Designing a nanobody against holo-[acyl-carrier-protein] synthase

The nanobody covers a helical surface of holo-[acyl-carrier-protein] synthase from Bacillota, where exposed hydrophobic side chains lie among charged ones. Nothing here was measured experimentally: all structures and binding effects are computational predictions.

Target sequence: MVKGIGIDLIEINRVKEVFLRFPQKFVERIFTEAEQDYIFSHKNLYPYLAVRFAAKEAVMKSLGCGWGEIGFKEIEVIRNDSGKPGVRLSGRALQRAKNLKITEVLISLSHSRNYGIAQAVSQ

Starting nanobody: QVQLVESGGGLVQPGGSLRLSCAASGFTSDILSMGWYRQAPGKQRELVARFNRDGGTIYADSVKGRFTISGDNAKNTVYLQMNSLKPEDTAVYYCNALSISRGRRARLPNYWGQGTQVTVSS

Here is the predicted structure of the unmutated complex.
Amino acid sequence: MVKGIGIDLIEINRVKEVFLRFPQKFVERIFTEAEQDYIFSHKNLYPYLAVRFAAKEAVMKSLGCGWGEIGFKEIEVIRNDSGKPGVRLSGRALQRAKNLKITEVLISLSHSRNYGIAQAVSQ
Amino acid sequence: QVQLVESGGGLVQPGGSLRLSCAASGFTSDILSMGWYRQAPGKQRELVARFNRDGGTIYADSVKGRFTISGDNAKNTVYLQMNSLKPEDTAVYYCNALSISRGRRARLPNYWGQGTQVTVSS
Repeated sequence: MVKGIGIDLIEINRVKEVFLRFPQKFVERIFTEAEQDYIFSHKNLYPYLAVRFAAKEAVMKSLGCGWGEIGFKEIEVIRNDSGKPGVRLSGRALQRAKNLKITEVLISLSHSRNYGIAQAVSQ
Repeated sequence: QVQLVESGGGLVQPGGSLRLSCAASGFTSDILSMGWYRQAPGKQRELVARFNRDGGTIYADSVKGRFTISGDNAKNTVYLQMNSLKPEDTAVYYCNALSISRGRRARLPNYWGQGTQVTVSS
């Protein structure tokens, strides 16, 4: 049974500009080390950066949360060997999911030249 | 050893122009972006402009239309053309280079120059 859904559409260049103003502070606040390793392994890193940021927004929406209730790093975008994206929850995000009887959060990610989009389904 | 060498600062009258340059050397990894920040006495360091490896640029609102950043990726050098200078532009200007290291663990080290003084006399 679906308990929540979230979607986030984002302009890649907007995320790029925020990142490049203060890159270390931005990535340390938003992304886990594993996410950083994946994003920065790409030559054209900005779509991957933006889409992973959108994924965290989408997952947060699917949990019915606002920022301040959970942290960005508590929603970790992971990747299996096939390259399909997944989500690992920790901390307050995990506790929120348990309280809502959510056992699984599924995501789907896509981007074009200028936009990234992420959808999350909590169930 | 990583070094950033700034040049081009100095004293100039209001309405004048200066051109700053910053050459980066000693990097063993890719430079993702270079730029200029400034700090006036008693103020926090603020962004002036950045030049990205892909050719994109970012400017602070206070300098947009007056300052132009450009770069030469092959030489790891960035230039800041400062036109229509105002007393409010008086500050120490710091070059910054953001690098990316993709070894076992990705890192985003950044490096700062020693700064060059720009003074716009009233």

Numbering is sequential along each chain, with no antibody scheme. Each step mutates the nanobody that is the best design so far and is compared with it.

What does p.Asp54Thr do in CDR2? Prediction: the variant is less likely to bind, by the model. Asp54 forms a salt bridge with the target's Lys16, whereas the threonine variant has no reliable docked position. Losing that charge pair may be the cause. Aspartate stays.

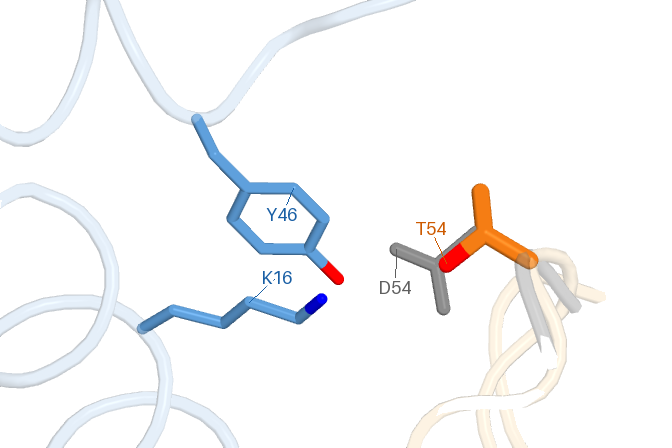
The p.Asp54Thr site near target Lys16 and Tyr46, with the old side chain gray, the new one orange and target residues blue. These views use one predicted model apiece and draw its polar contacts as dashes; the discussion ignores those that don't recur across predictions.

How does p.Asn52Leu + p.Ala106Val, spanning CDR2 and CDR3, compare? Prediction: it scores about level and is not kept. Position 52 trades the target's Leu20 for Lys16. Val106 still rests against target Phe40 but lacks alanine's backbone hydrogen bond to Asp37. The binder's Tyr37 and Arg50 also lose hydrogen bonds, while its Leu108 gains target Pro23. The mutations' separate effects are unknown.

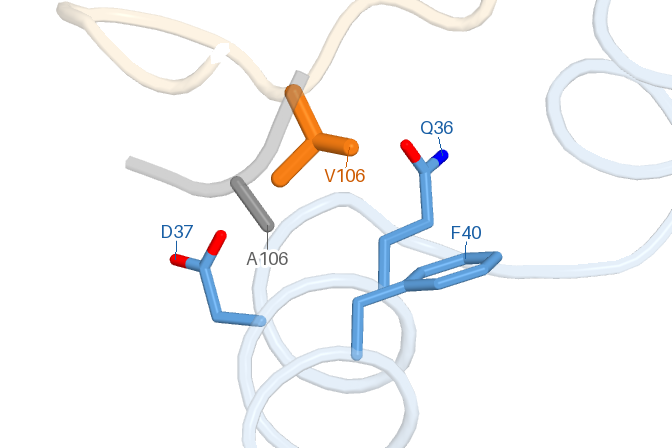
The p.Ala106Val site with target Gln36, Asp37 and Phe40.

What follows from p.Asn110Glu in CDR3? Prediction: binding becomes more likely, by the model, and this is now the best design so far. Asn110 hydrogen-bonds to the target's Gln24, while glutamate only grazes Pro23 and Gln24. The binder's Tyr37 also loses its bond to the backbone of target Arg21. These contacts do not explain the gain.

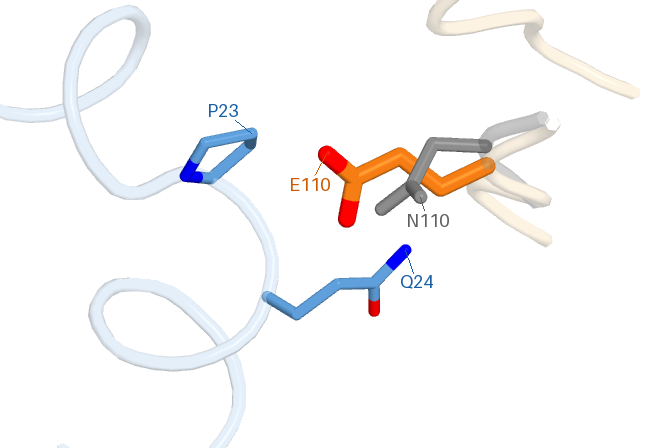
The p.Asn110Glu site with target Pro23 and Gln24.

Does p.Ile58Leu matter in CDR2? Prediction: the variant scores much the same, so isoleucine remains. Both isomers lie against the target's Glu17, Leu20 and Arg21, and the binder's Arg50 adds packing on Leu20. Either branching pattern seems to fit.

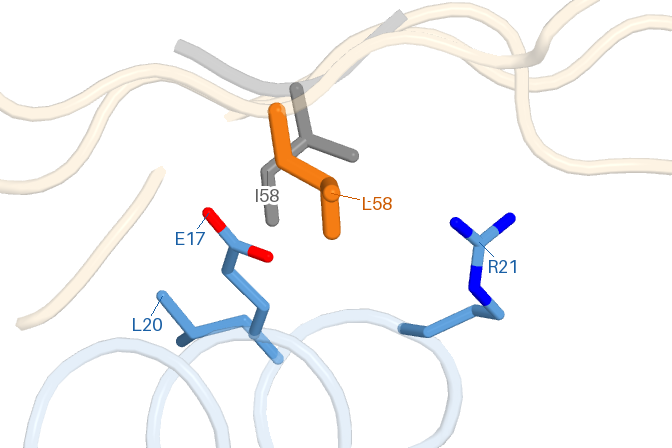
The p.Ile58Leu site with target Glu17, Leu20 and Arg21.

And p.Gly56Ser, in the same loop? Prediction: there is no real change, and glycine stays. Serine hydrogen-bonds to the target's Lys16, where glycine has no lasting contact, but the binder's Arg50 loses its bond to the backbone of target Leu20. The two may cancel.

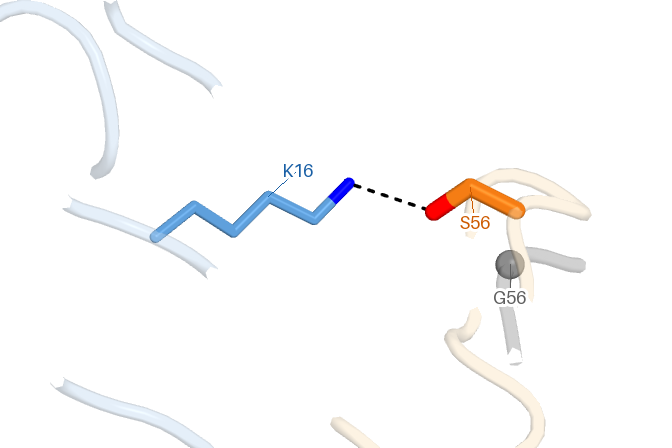
The p.Gly56Ser site with target Lys16.

What happens with p.Arg102His in CDR3? Prediction: it scores below the best design so far and is dropped. Arginine lies against the target's Phe40 and hydrogen-bonds to its backbone; the shorter histidine hardly reaches it. In CDR2, Arg50 and Tyr59 lose hydrogen bonds and Asn52 leaves target Leu20, though Arg50 gains packing there. Arginine's reach may help seat the whole binder.

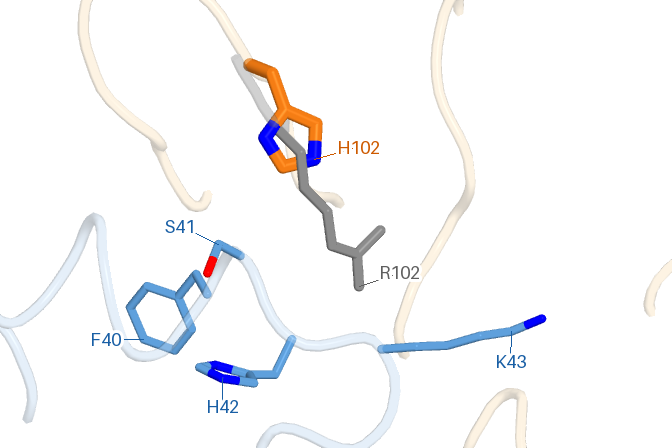
The p.Arg102His site with target Phe40, Ser41, His42 and Lys43.

Where does p.Pro109Ala in CDR3 lead? Prediction: this variant scores above the best design so far and replaces it. Either residue merely brushes the target's Gln24, but the binder's Leu108 now packs against target Pro23, and its Arg50 against Leu20. Removing proline's rigid ring may let the neighboring leucine settle.

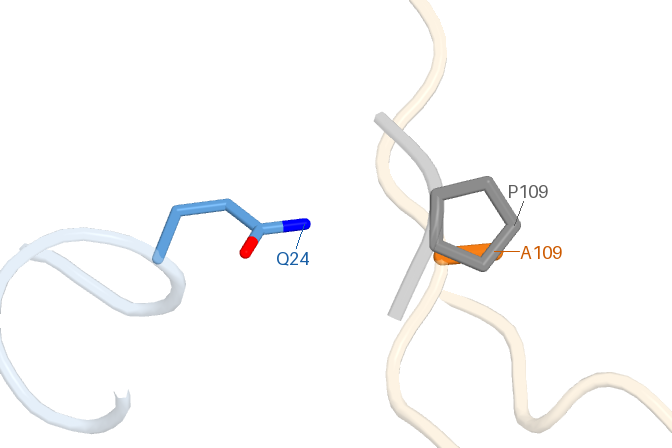
The p.Pro109Ala site with target Gln24.

How does p.Asp54Tyr fare? Prediction: by the model, it is less likely to bind, and is set aside. Tyrosine leans on the target's Lys43, giving up the salt bridge to Lys16, while the binder's Arg107 pairs with target Asp37. Both neutral replacements at position 54 have lost ground, suggesting that its negative charge matters.

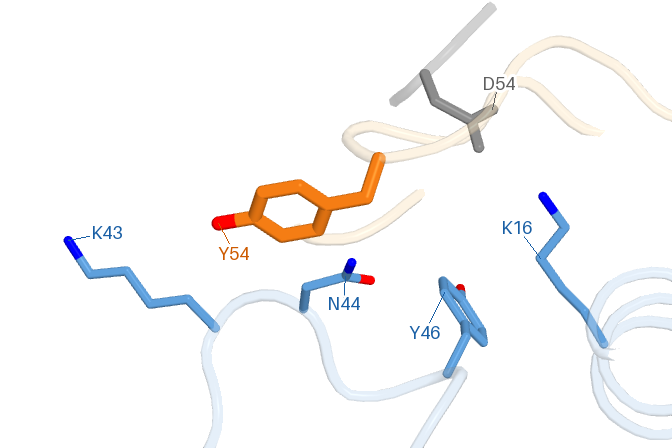
The p.Asp54Tyr site with target Lys16, Lys43, Asn44 and Tyr46.

What does p.Ala106Asn bring to CDR3? Prediction: the design is more likely to bind, by the model, and the mutation is carried forward. Asparagine keeps alanine's backbone bond to the target's Asp37 and its contact with Phe40. It also packs against Asp37 and hydrogen-bonds to both its side chain and its backbone. An amide can donate hydrogen bonds to such oxygens, which plausibly explains the gain.

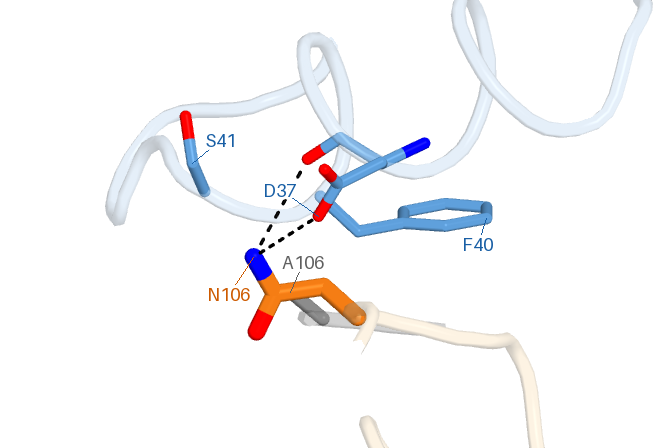
The p.Ala106Asn site with target Asp37, Phe40 and Ser41.

What about p.Leu32Asn + p.Ile58Val, in CDR1 and CDR2? Prediction: the pair scores below the best design so far, and neither is kept. Position 32 exchanges packing on the target's Leu45 for a hydrogen bond to Tyr46, although the binder's Ile100 picks up Leu45. The smaller Val58 holds target Glu17 but loses Leu20 and Arg21. Reduced hydrophobic cover at either position could be responsible.

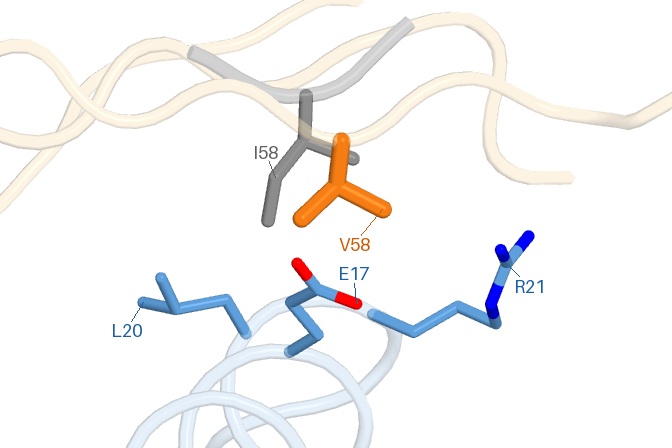
The p.Ile58Val site with target Glu17, Leu20 and Arg21.

What is the effect of p.Leu108Asn in CDR3? Prediction: binding is far less likely, by the model, so leucine stays. Leu108 nestles among the target's Phe19, Pro23, Gln24 and Phe40, with a backbone hydrogen bond to Gln24. With asparagine, no dependable binding arrangement emerges. A polar amide is probably ill suited to this largely greasy patch.

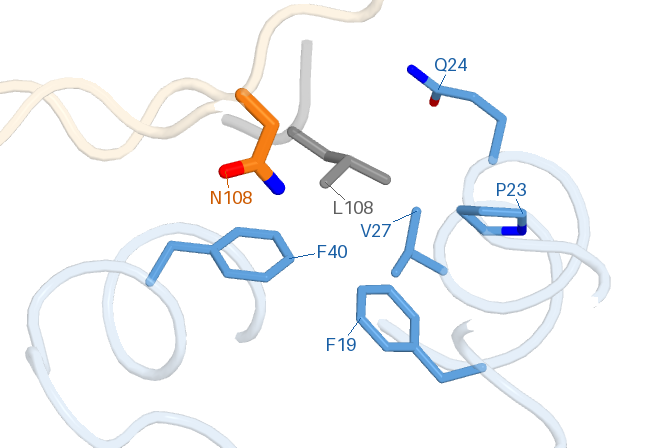
The p.Leu108Asn variant laid onto the earlier design's pose, with target Phe19, Pro23, Gln24, Val27 and Phe40.

Does p.Ala109Ser shift anything? Prediction: it comes out about even, and alanine is retained. Alanine only skims the target's Gln24, and serine makes no persistent contact, so the added hydroxyl apparently finds no partner.

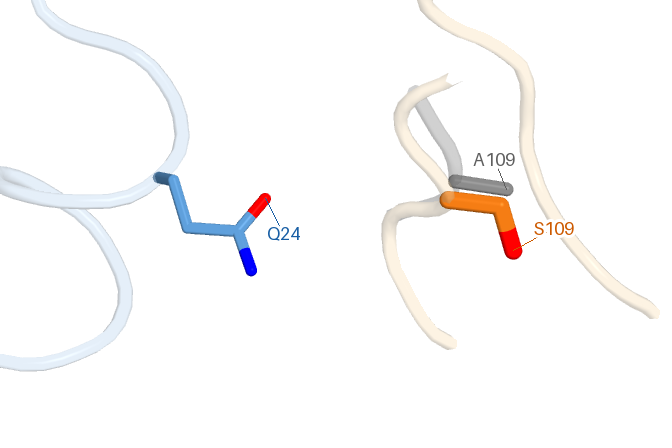
The p.Ala109Ser site with target Gln24.

How does the design respond to p.Leu108Lys? Prediction: it scores far below the best design so far and is discarded. Lysine still lies along the target's Pro23, Gln24 and Phe40, but loses Phe19 and the backbone bond to Gln24. New packing by the binder's Asn52, Leu98 and Ile100 does not compensate. Together with the asparagine result, this suggests that the patch wants a fully hydrophobic side chain.

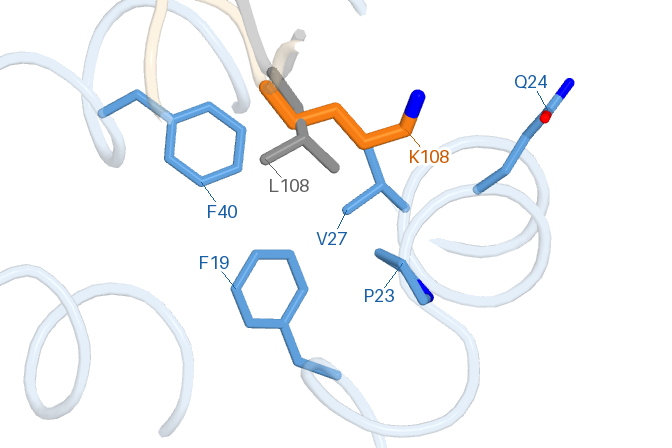
The p.Leu108Lys site with target Phe19, Pro23, Gln24, Val27 and Phe40.

What comes of p.Arg105Asn in CDR3? Prediction: the likelihood of binding is essentially unchanged, and arginine stays. Asparagine keeps the packing against the target's Asp37 but gives up the salt bridge to Glu33. That charge pair appears dispensable, unlike the one at binder position 54.

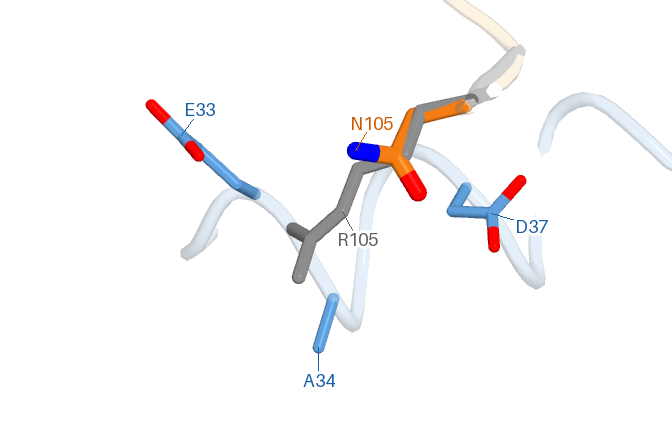
The p.Arg105Asn site with target Glu33, Ala34 and Asp37.

And what of p.Asn106Asp? Prediction: the variant is less likely to bind, by the model, and is not adopted. Aspartate still touches the target's Phe40 but loses all of asparagine's bonds to Asp37, which pairs with the binder's Arg107 instead. Despite its similar shape, a carboxylate cannot donate hydrogen bonds and probably repels the target's acid.

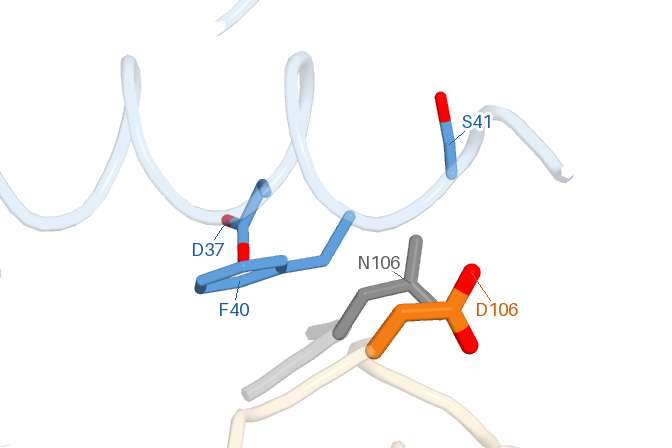
The p.Asn106Asp site with target Asp37, Phe40 and Ser41.

What does p.Asn52Val + p.Ile58Leu do in CDR2? Prediction: the pair scores above the best design so far, and both are carried forward. Asn52 by now only grazes the target's Lys16 and Leu20, whereas valine packs against Leu20. Leu58 keeps target Glu17 and Leu20 but lets go of Arg21. Better hydrophobic cover of Leu20 is a plausible reason. Leu58 alone was neutral in an earlier design, which hints at valine, but Val52 is never tested alone.

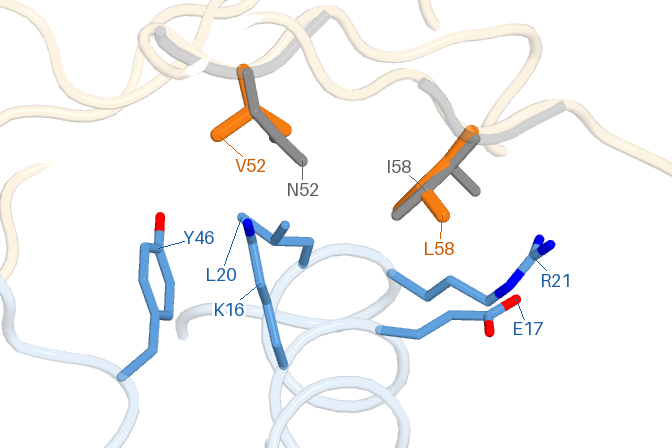
The p.Asn52Val + p.Ile58Leu sites with target Lys16, Glu17, Leu20, Arg21 and Tyr46.

Does p.Ser101Glu in CDR3 make a difference? Prediction: the two designs score alike, so serine remains. Neither side chain keeps in touch with the target. The binder's Arg107 loses a salt bridge to target Glu33, apparently at little cost.

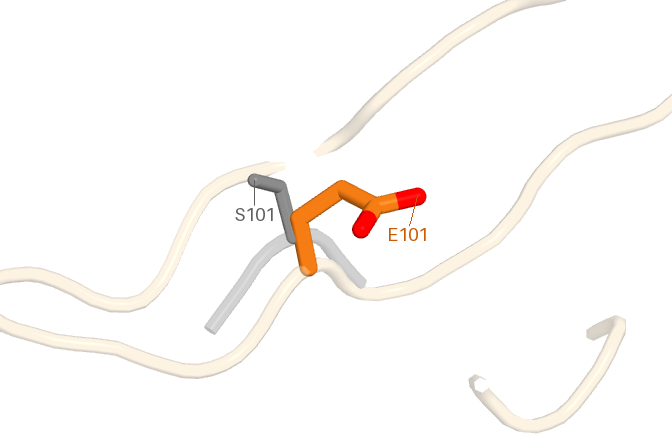
The p.Ser101Glu site, with no target residue close enough to draw.

How does p.Leu98Phe in CDR3 turn out? Prediction: it is far less likely to bind, by the model, and leucine is kept. Both residues pack against the target's Pro23. Further along the loop, however, Arg105 loses its packing on target Glu33 and Asp37, and Asn106 loses a hydrogen bond to Asp37, although Arg107 gains a salt bridge there. The bulkier ring may push the loop out of position.

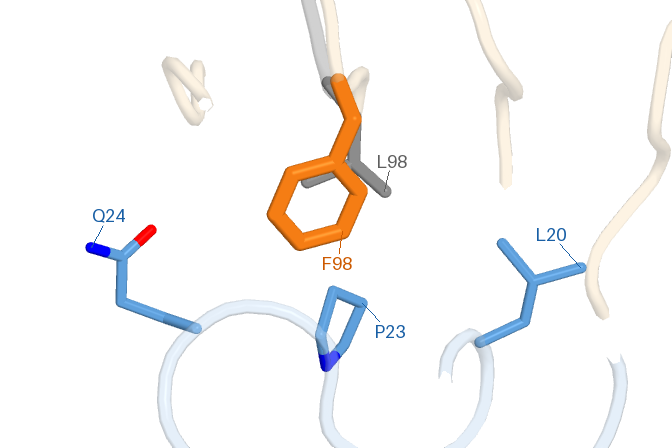
The p.Leu98Phe site with target Leu20, Pro23 and Gln24.

The best design overall carries p.Asn52Val + p.Ile58Leu + p.Ala106Asn + p.Pro109Ala + p.Asn110Glu. By the model, it is far more likely to bind than the starting nanobody, and its interface is predicted with confidence.

Final nanobody: QVQLVESGGGLVQPGGSLRLSCAASGFTSDILSMGWYRQAPGKQRELVARFVRDGGTLYADSVKGRFTISGDNAKNTVYLQMNSLKPEDTAVYYCNALSISRGRRNRLAEYWGQGTQVTVSS

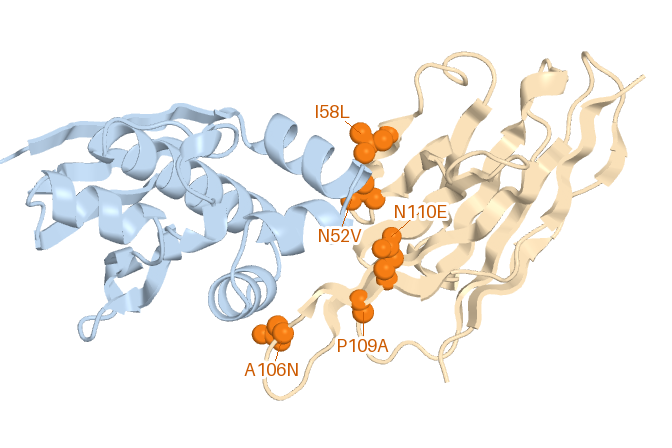
The whole final complex, with the target pale blue, the binder pale orange and side chains that differ from the start as orange spheres.

So what does this target want from a binder? The predictions favor hydrophobic contact at the center: leucine at binder position 108 against the target's Phe19, Pro23 and Phe40, and leucine at 98 beside Pro23. They also favor Val52 and Leu58 together over the target's Leu20, and keeping Leu32 against its Leu45, though that leucine was changed only as part of a pair.

Around this center, they favor aspartate at binder position 54 for the target's Lys16, arginine at 102 for the backbone of Phe40, and asparagine at 106 for Asp37. Alanine or serine is preferred to proline at 109, and glutamate to asparagine at 110, the latter for no clear reason. Binder positions 56, 101 and 105 tolerate the changes tried.

Above all, the predictions warn against a polar or charged residue at binder position 108 and an aromatic ring at 98. They also disfavor removing the charge at 54, shortening the side chain at 102, and placing an acid at 106, opposite the target's own.